# A minibinder for a luciferase domain-containing protein from Chloroflexota

Target, a Chloroflexota luciferase domain-containing protein: MIREIVQRIVNTISAWEGITANPHRFGGVEFKLGSIEIGHIHSNGMVDIPFTRKLRETLVANGDAQPHHLLHDSGWITVFARTDAEADHALRLYRLSYLHKKYRKSADRDETFALETQALGFKGIQLYE

Starting binder: SKEDERLLDKLSREYDRLMAQFEEDYDKVSKTGDEEAARKLIAKYLKLMIKVEKAIDEVERRL

Co-folded model of the target and the binder:
């Protein structure tokens, strides 16, 4: 059931270091790392995640995401999490956003950061140049 | 620099605020059935968000 899928996503992301989960408009949940949003989920399982336009272009080209459902030319992407498999994929996308925001300072980006990012398995993704 | 870090935080919050404001405004416009108004609203927010995205990219390259 979609409600259980949404709850699993919320429970999983809420456990990540530094994440707070807050109400999002229209009955959804948004996830923040400090004051910065890493994404949100709507009650119907629609997942919206902010990236750059370059990252969105690569994700979309590889079939990993769709452009945002309304702001198609922005850096935001949309996927649906209506099955366990779709939820697992969405969680990988959320993790990518999380790493992107967590390691925004170049001095913090070491081999561990690179290996964690690569382990998510997104083809052609470079979070930072 | 610490100045660049603070700027990135500010720009990121502005980006999130623009999305939140867009969602609120779009909810209102969509209920009217005025498709032209909805398209204009989308175009307006997209321009604003792209400008902020570009600024974020510039600051991130310096960090």
């Amino acid at each position: 059931m979609i409600r259980e899928i949404v709850q699993r996503i919320v429970n999983t992301i809420s456990a990540w270091e530094g994440i707070t989960a807050n109400p999002h408009r229209f009955g959804g949940v948004e996830f923040k790392l400090g004051s910065i949003e890493i994404g949100h989920i709507h009650s119907n399982g629609m997942v919206d995640i902010p990236f750059t336009r370059k990252l969105r272009e690569t994700l979309v080209a590889n079939g990993d995401a769709q452009p945002h459902h309304l702001l198609h030319d922005s850096g935001w992407i949309t996927v649906f999490a209506r099955t366990d498999a779709e939820a697992d994929h969405a969680l990988r996308l959320y993790r990518l956003s999380y790493l992107h925001k967590k390691y925004r300072k170049s001095a913090d980006r070491d081999e561990t950061f690179a290996l964690e990012t690569q382990a998510l398995g997104f083809k052609g993704i470079q979070l930072y140049e | 620099s610490k100045e660049d870090e603070r700027l990135l935080d500010k720009l990121s919050r502005e980006y999130d605020r623009l999305m939140a404001q867009f969602e609120e405004d779009y909810d209102k416009v969509s209920k009217t059935g005025d498709e032209e108004a909805a398209r204009k609203l989308i175009a307006k927010y997209l321009k604003l968000m792209i400008k902020v995205e570009k600024a974020i990219d510039e600051v991130e390259r310096r960090l």

Every structure and binding effect described here is predicted by computation rather than measured.

## The two helices and the C-terminal tip

If you make M19L/E23L in the starting binder, predicted binding to the target drops sharply. In helix 1 of the binder, Met19 rests against target His68, Leu71 and Trp76, while Glu23 hydrogen-bonds to target His24 and His40 and forms a salt bridge with Arg25. Leucine is shorter than methionine and cannot replace glutamate's polar interactions. Either mutation could be responsible, as the candidate has no reliable modelled pose.

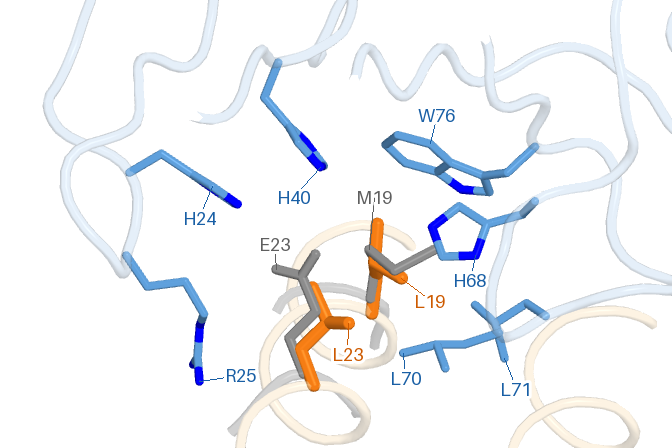
M19L/E23L near target His24, Arg25, His40, Leu71 and Trp76, with old side chains gray, new ones orange and target residues blue. Here and below, any dashes link polar atoms that lie close in one sampled model; a bond that most other predictions lack is treated as absent in the text.

In the L8D/E53T variant, predicted recognition of the target is far poorer than in the parent sequence. Binder Leu8, in helix 1, lies against target Arg104. Binder Glu53, in helix 2, pairs with target Arg53 and hydrogen-bonds to the Gly75 backbone. No dependable pose emerges, but aspartate gives up a nonpolar surface and threonine lacks glutamate's charge and reach.

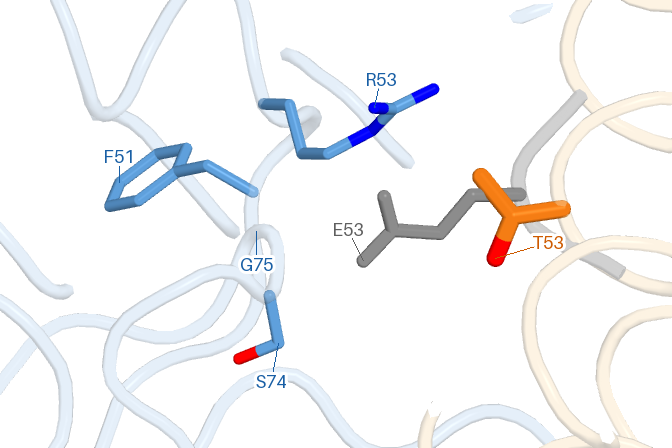
E53T overlaid on the parent's pose, near target Arg53, Ser74 and Gly75.

If the binder is edited by E24D/L63F, it is expected to bind more strongly. Binder Asp24 keeps the salt bridge to target Arg25 and now packs against that residue too. At the binder's C-terminus, Phe63 stays on target Lys105, although a backbone hydrogen bond to Ser106 goes. Binder Ile42 and Glu60 gain packing on target Leu70 and Arg104, respectively. A closer-fitting acid or a broader nonpolar face could explain the gain. This candidate becomes the parent sequence.

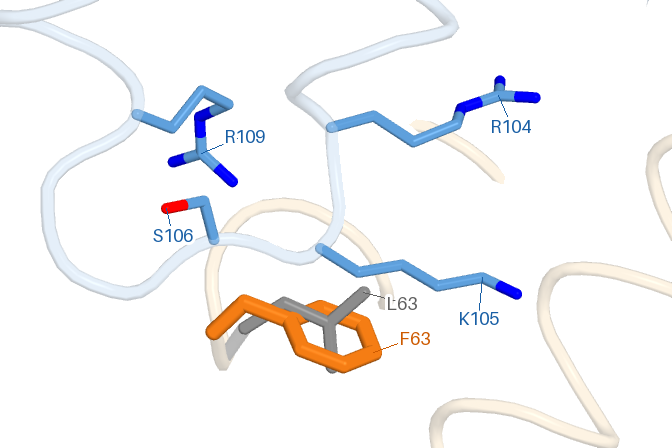
L63F beside target Arg104, Lys105, Ser106 and Arg109.

With E60Q/F63N, computed binding falls steeply. Binder Glu60, late in helix 2, forms a salt bridge with target Arg104 and hydrogen bonds with His100, Tyr128 and, through the backbone, Arg109. Neutral Gln60 only grazes target Arg104, and the small, polar Asn63 leaves Lys105. Both mutations plausibly loosen this end of the binder, so the parent sequence stays.

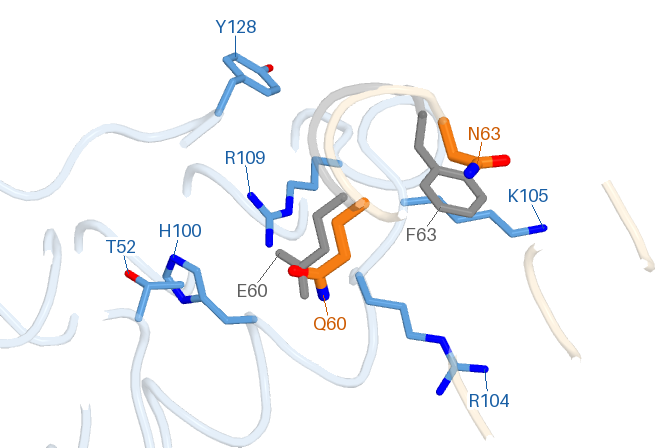
E60Q/F63N among target His100, Arg104, Lys105, Arg109 and Tyr128.

## Around the target's Trp76 and neighboring loops

The Y15F/E53K variant is predicted to recognize the target much less well than the parent sequence. Binder Tyr15, in helix 1, both packs against and hydrogen-bonds to target Trp76, and phenylalanine lacks its hydroxyl. Binder Lys53 would bring a positive charge close to target Arg53. Both are likely liabilities, though the candidate's placement is too uncertain to confirm either.

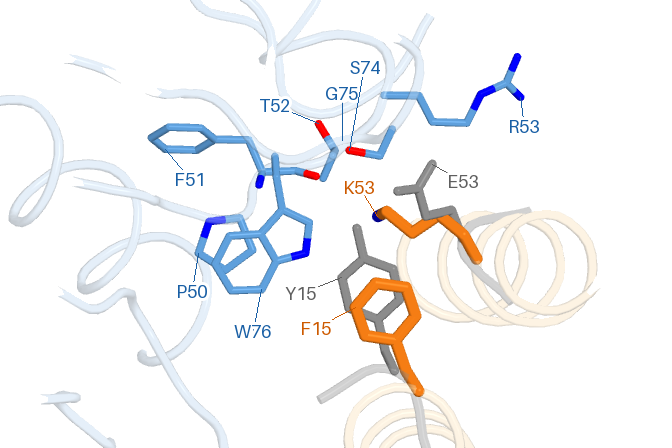
Y15F/E53K overlaid on the parent's pose, near target Arg53, Gly75 and Trp76.

Edited by E5Y/E53Q, the binder is expected to bind far less strongly. Tyr5, near its N-terminus, lies on target Lys105 as glutamate did. Binder Gln53 still touches target Arg53 but loses Ser74 and the hydrogen bond to Gly75. Binder Tyr15 shifts its hydrogen bond from target Trp76 to Gly75, and binder Glu23 loses its salt bridge. Even an amide may be a poor substitute for Glu53, although Tyr5 could share the blame.

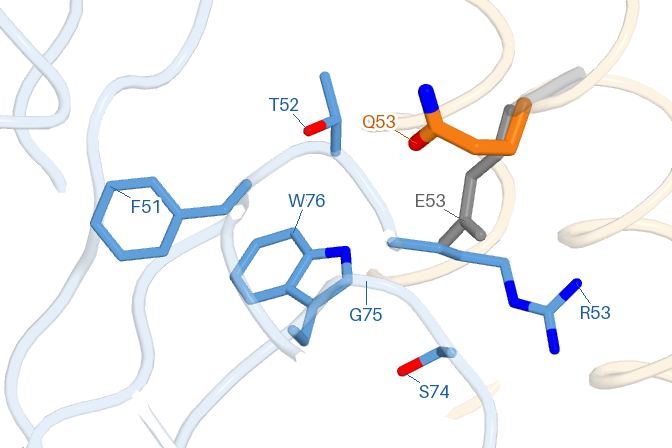
E53Q beside target Arg53, Ser74, Gly75 and Trp76.

If you make D16N/L46Y, predicted binding goes down. Binder Asp16, in helix 1, hydrogen-bonds to the backbone of target Glu37 despite their like charges. Asn16 removes that repulsion but bonds to the target's Ser35 backbone instead. In helix 2, Tyr46 keeps leucine's contacts with target Asp73 and Ser74 but loses Leu71. Relieving the repulsion apparently does not make up for the contacts given away.

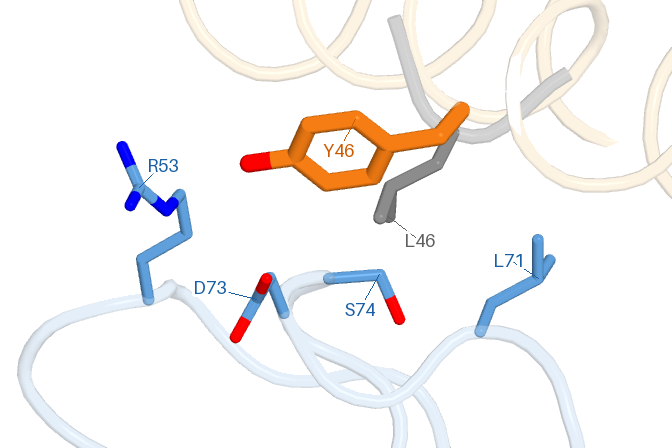
L46Y near target Leu71, Asp73 and Ser74.

In the E23P/I50L variant, modelled recognition is far poorer than in the parent sequence, and no convincing pose is found. Proline removes the binder's links from position 23 to target His24 and Arg25, and it probably distorts helix 1. Exchanging binder Ile50, which touches target Asp73, for leucine looks milder, but is not tested alone.

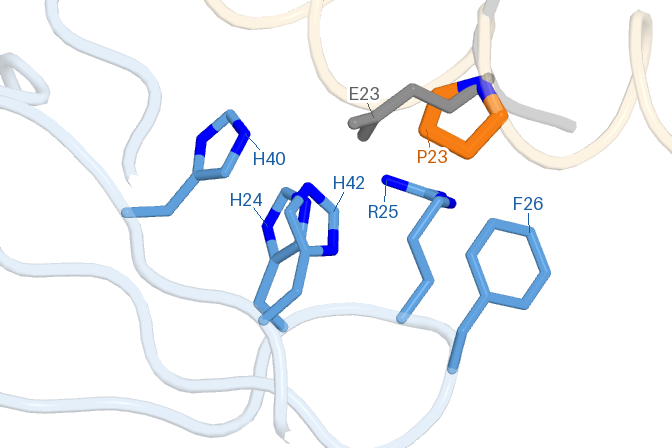
E23P overlaid on the parent's pose, near target His24, Arg25 and His40.

A binder carrying D24Y/M49W is predicted to bind much less strongly. Its Tyr24 cannot form aspartate's salt bridge and scarcely reaches target Arg25. In helix 2, Trp49 contacts target Trp76, whereas methionine lay on Leu71. Binder Glu53 also loses its hold on target Ser74 and Gly75, suggesting that the large ring disturbs its neighbors.

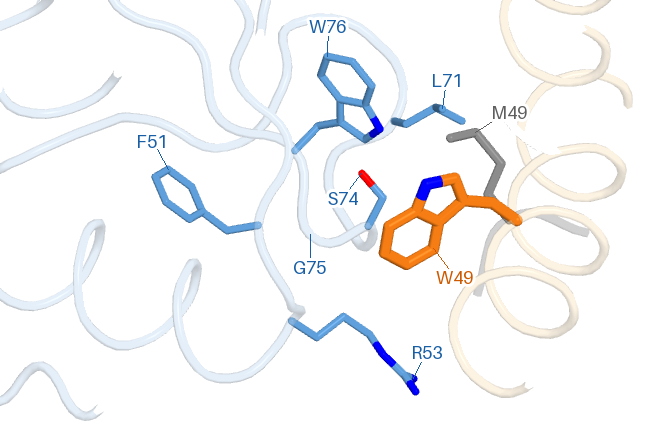
M49W among target Leu71, Ser74, Gly75 and Trp76.

Make M19N/F63A, and computed binding drops a long way. Binder Asn19 keeps only Trp76 of methionine's target partners, and Ala63 no longer reaches target Lys105. Binder Tyr15 also loses its hydrogen bond to target Trp76. Both mutations shrink a nonpolar side chain, and new hydrogen bonds from binder residues 8 and 9 do not appear to compensate.

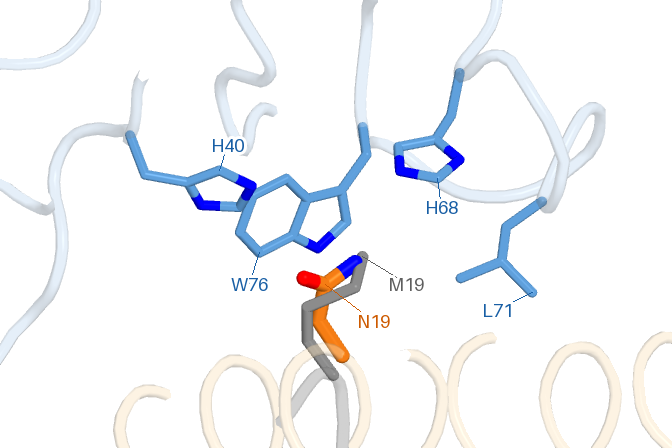
M19N near target His68, Leu71 and Trp76.

## The two ends of helix 1

In the E5S/D27H variant, predicted recognition is improved over the parent sequence. Binder Ser5 stays against target Lys105 and adds a hydrogen bond to it. At the helix's other end, His27 packs against target Phe26 as aspartate did, and its ring may suit an aromatic neighbor better. Either could account for the gain, and both are carried forward in the new parent sequence.

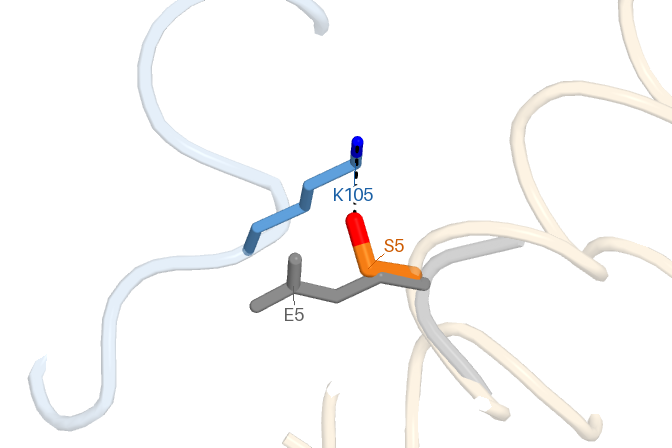
E5S beside target Lys105.

If this binder is edited by S12D/D57N, it is expected to bind less strongly. Binder Asp12 remains against target Ile36 and turns serine's hydrogen bond with Arg104 into a salt bridge. However, Asn57 in helix 2 leaves target Tyr128, and binder Ile42 and Leu46 lose target Leu70 and Leu71, respectively. The lost packing may outweigh the new charge pair.

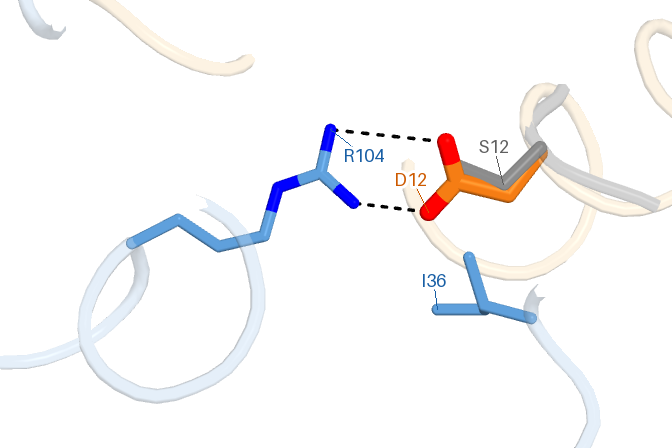
S12D beside target Ile36 and Arg104.

With E23Y/D24Q, modelled binding goes down. Binder Tyr23 packs against target His24, Arg25 and His40 and hydrogen-bonds to His40, Asp48 and His68, while Gln24 hardly meets Arg25. Despite tyrosine's extensive contacts, neither position now forms a salt bridge with target Arg25, which suggests that negative charge matters here.

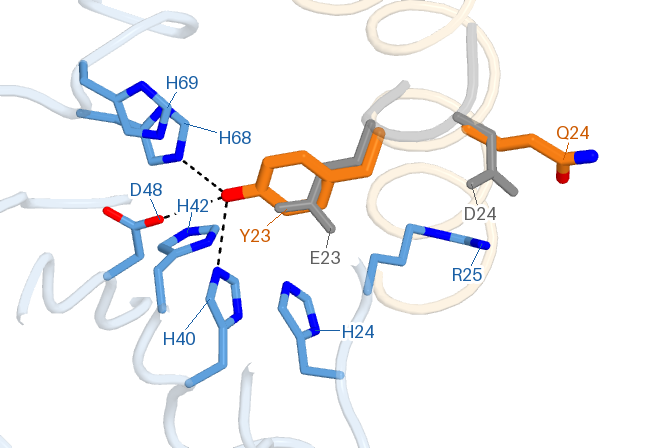
E23Y/D24Q among target His24, Arg25, His40, Asp48 and His68.

## The nonpolar contacts

The L46M/F63H variant is predicted to recognize the target far less well than the parent sequence. Binder Met46 retains all of leucine's partners and adds target His72. The more polar His63 leaves target Lys105 and only brushes Arg104 and Arg109, and binder Leu8 also loses Lys105. The contacts point toward position 63, as with asparagine and alanine there, though Met46 cannot be cleared.

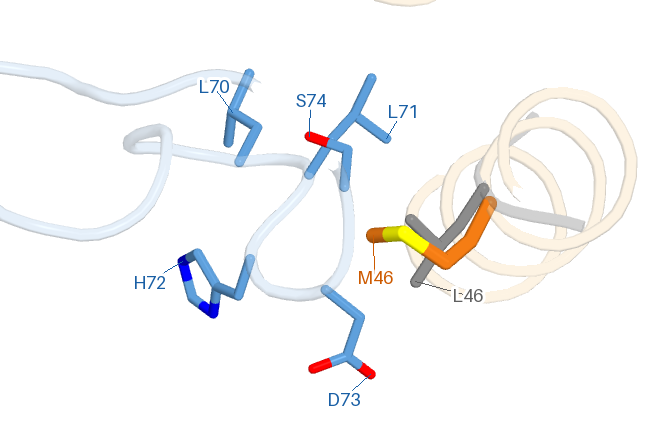
L46M along target Leu70, Leu71, His72, Asp73 and Ser74.

Edited by L8E/F22W, the binder is expected to bind much more weakly. Its Glu8 forms salt bridges with target Arg104 and Lys105, but no longer packs on Lys105, and binder Asp9 loses its own salt bridge to that lysine. Binder Trp22 touches target Leu70 and Leu71 as phenylalanine did. Given the earlier result with Asp8, leucine's fit against the hydrocarbon stems of the basic residues may be worth more than an acid, though tryptophan's bulk could also contribute.

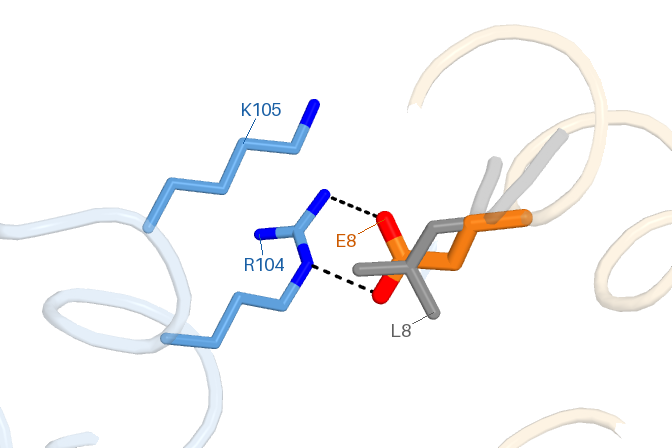
L8E beside target Arg104 and Lys105.

If you make A20I/F22L, predicted binding falls sharply. Binder Ile20 presses against target Arg25, which alanine only skims, and Leu22 keeps the contacts with target Leu70 and Leu71. Meanwhile, binder Glu23 loses its salt bridge to target Arg25, and binder Met19 loses target Leu71. Isoleucine may crowd the arginine, or the smaller leucine may alter how the helix sits.

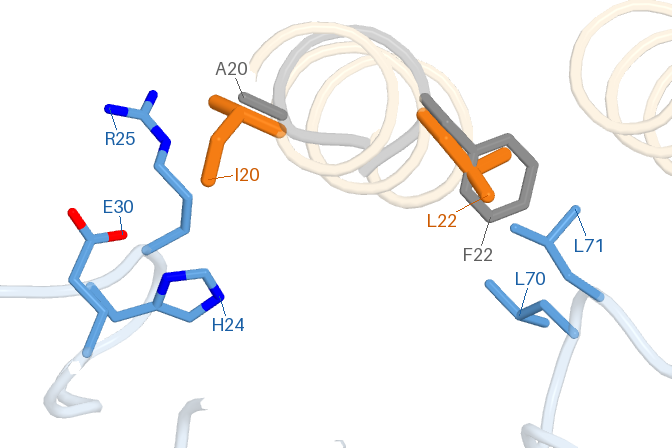
A20I/F22L near target Arg25, Leu70 and Leu71.

## The interface as a whole

The best design carries E5S/E24D/D27H/L63F. It has a confidently modelled interface and is predicted to bind far better than the starting binder.

Final binder: SKEDSRLLDKLSREYDRLMAQFEDDYHKVSKTGDEEAARKLIAKYLKLMIKVEKAIDEVERRF

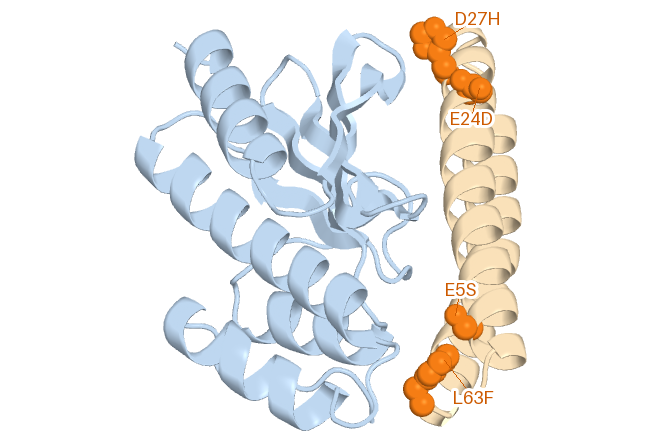
The final complex, with the target pale blue, the binder pale orange and the side chains that differ from the start as orange spheres.

Because the mutations come in pairs, preferences at single positions are inferences. At the center, the predictions favor binder Tyr15, Met19, Phe22, Leu46 and Met49 covering the target's Leu70, Leu71 and Trp76 patch, with the tyrosine also supplying a hydrogen bond. Around it they favor acids: binder Glu23 and Asp24 at target Arg25, Glu53 at Arg53 and Gly75, Glu60 at Arg104, and Asp16 at the Glu37 backbone.

Against target Arg104 and Lys105, the predictions favor nonpolar packing from binder Leu8 and Phe63, with small hydrogen-bonding serines at positions 5 and 12. Binder His27 is favored beside target Phe26. The changes to avoid are neutralizing or reversing the interface acids, resizing the central nonpolar side chains, putting bulk at position 20 or proline in helix 1, making position 63 small or polar, and adding acids at 8 or 12 merely because a positive charge lies nearby.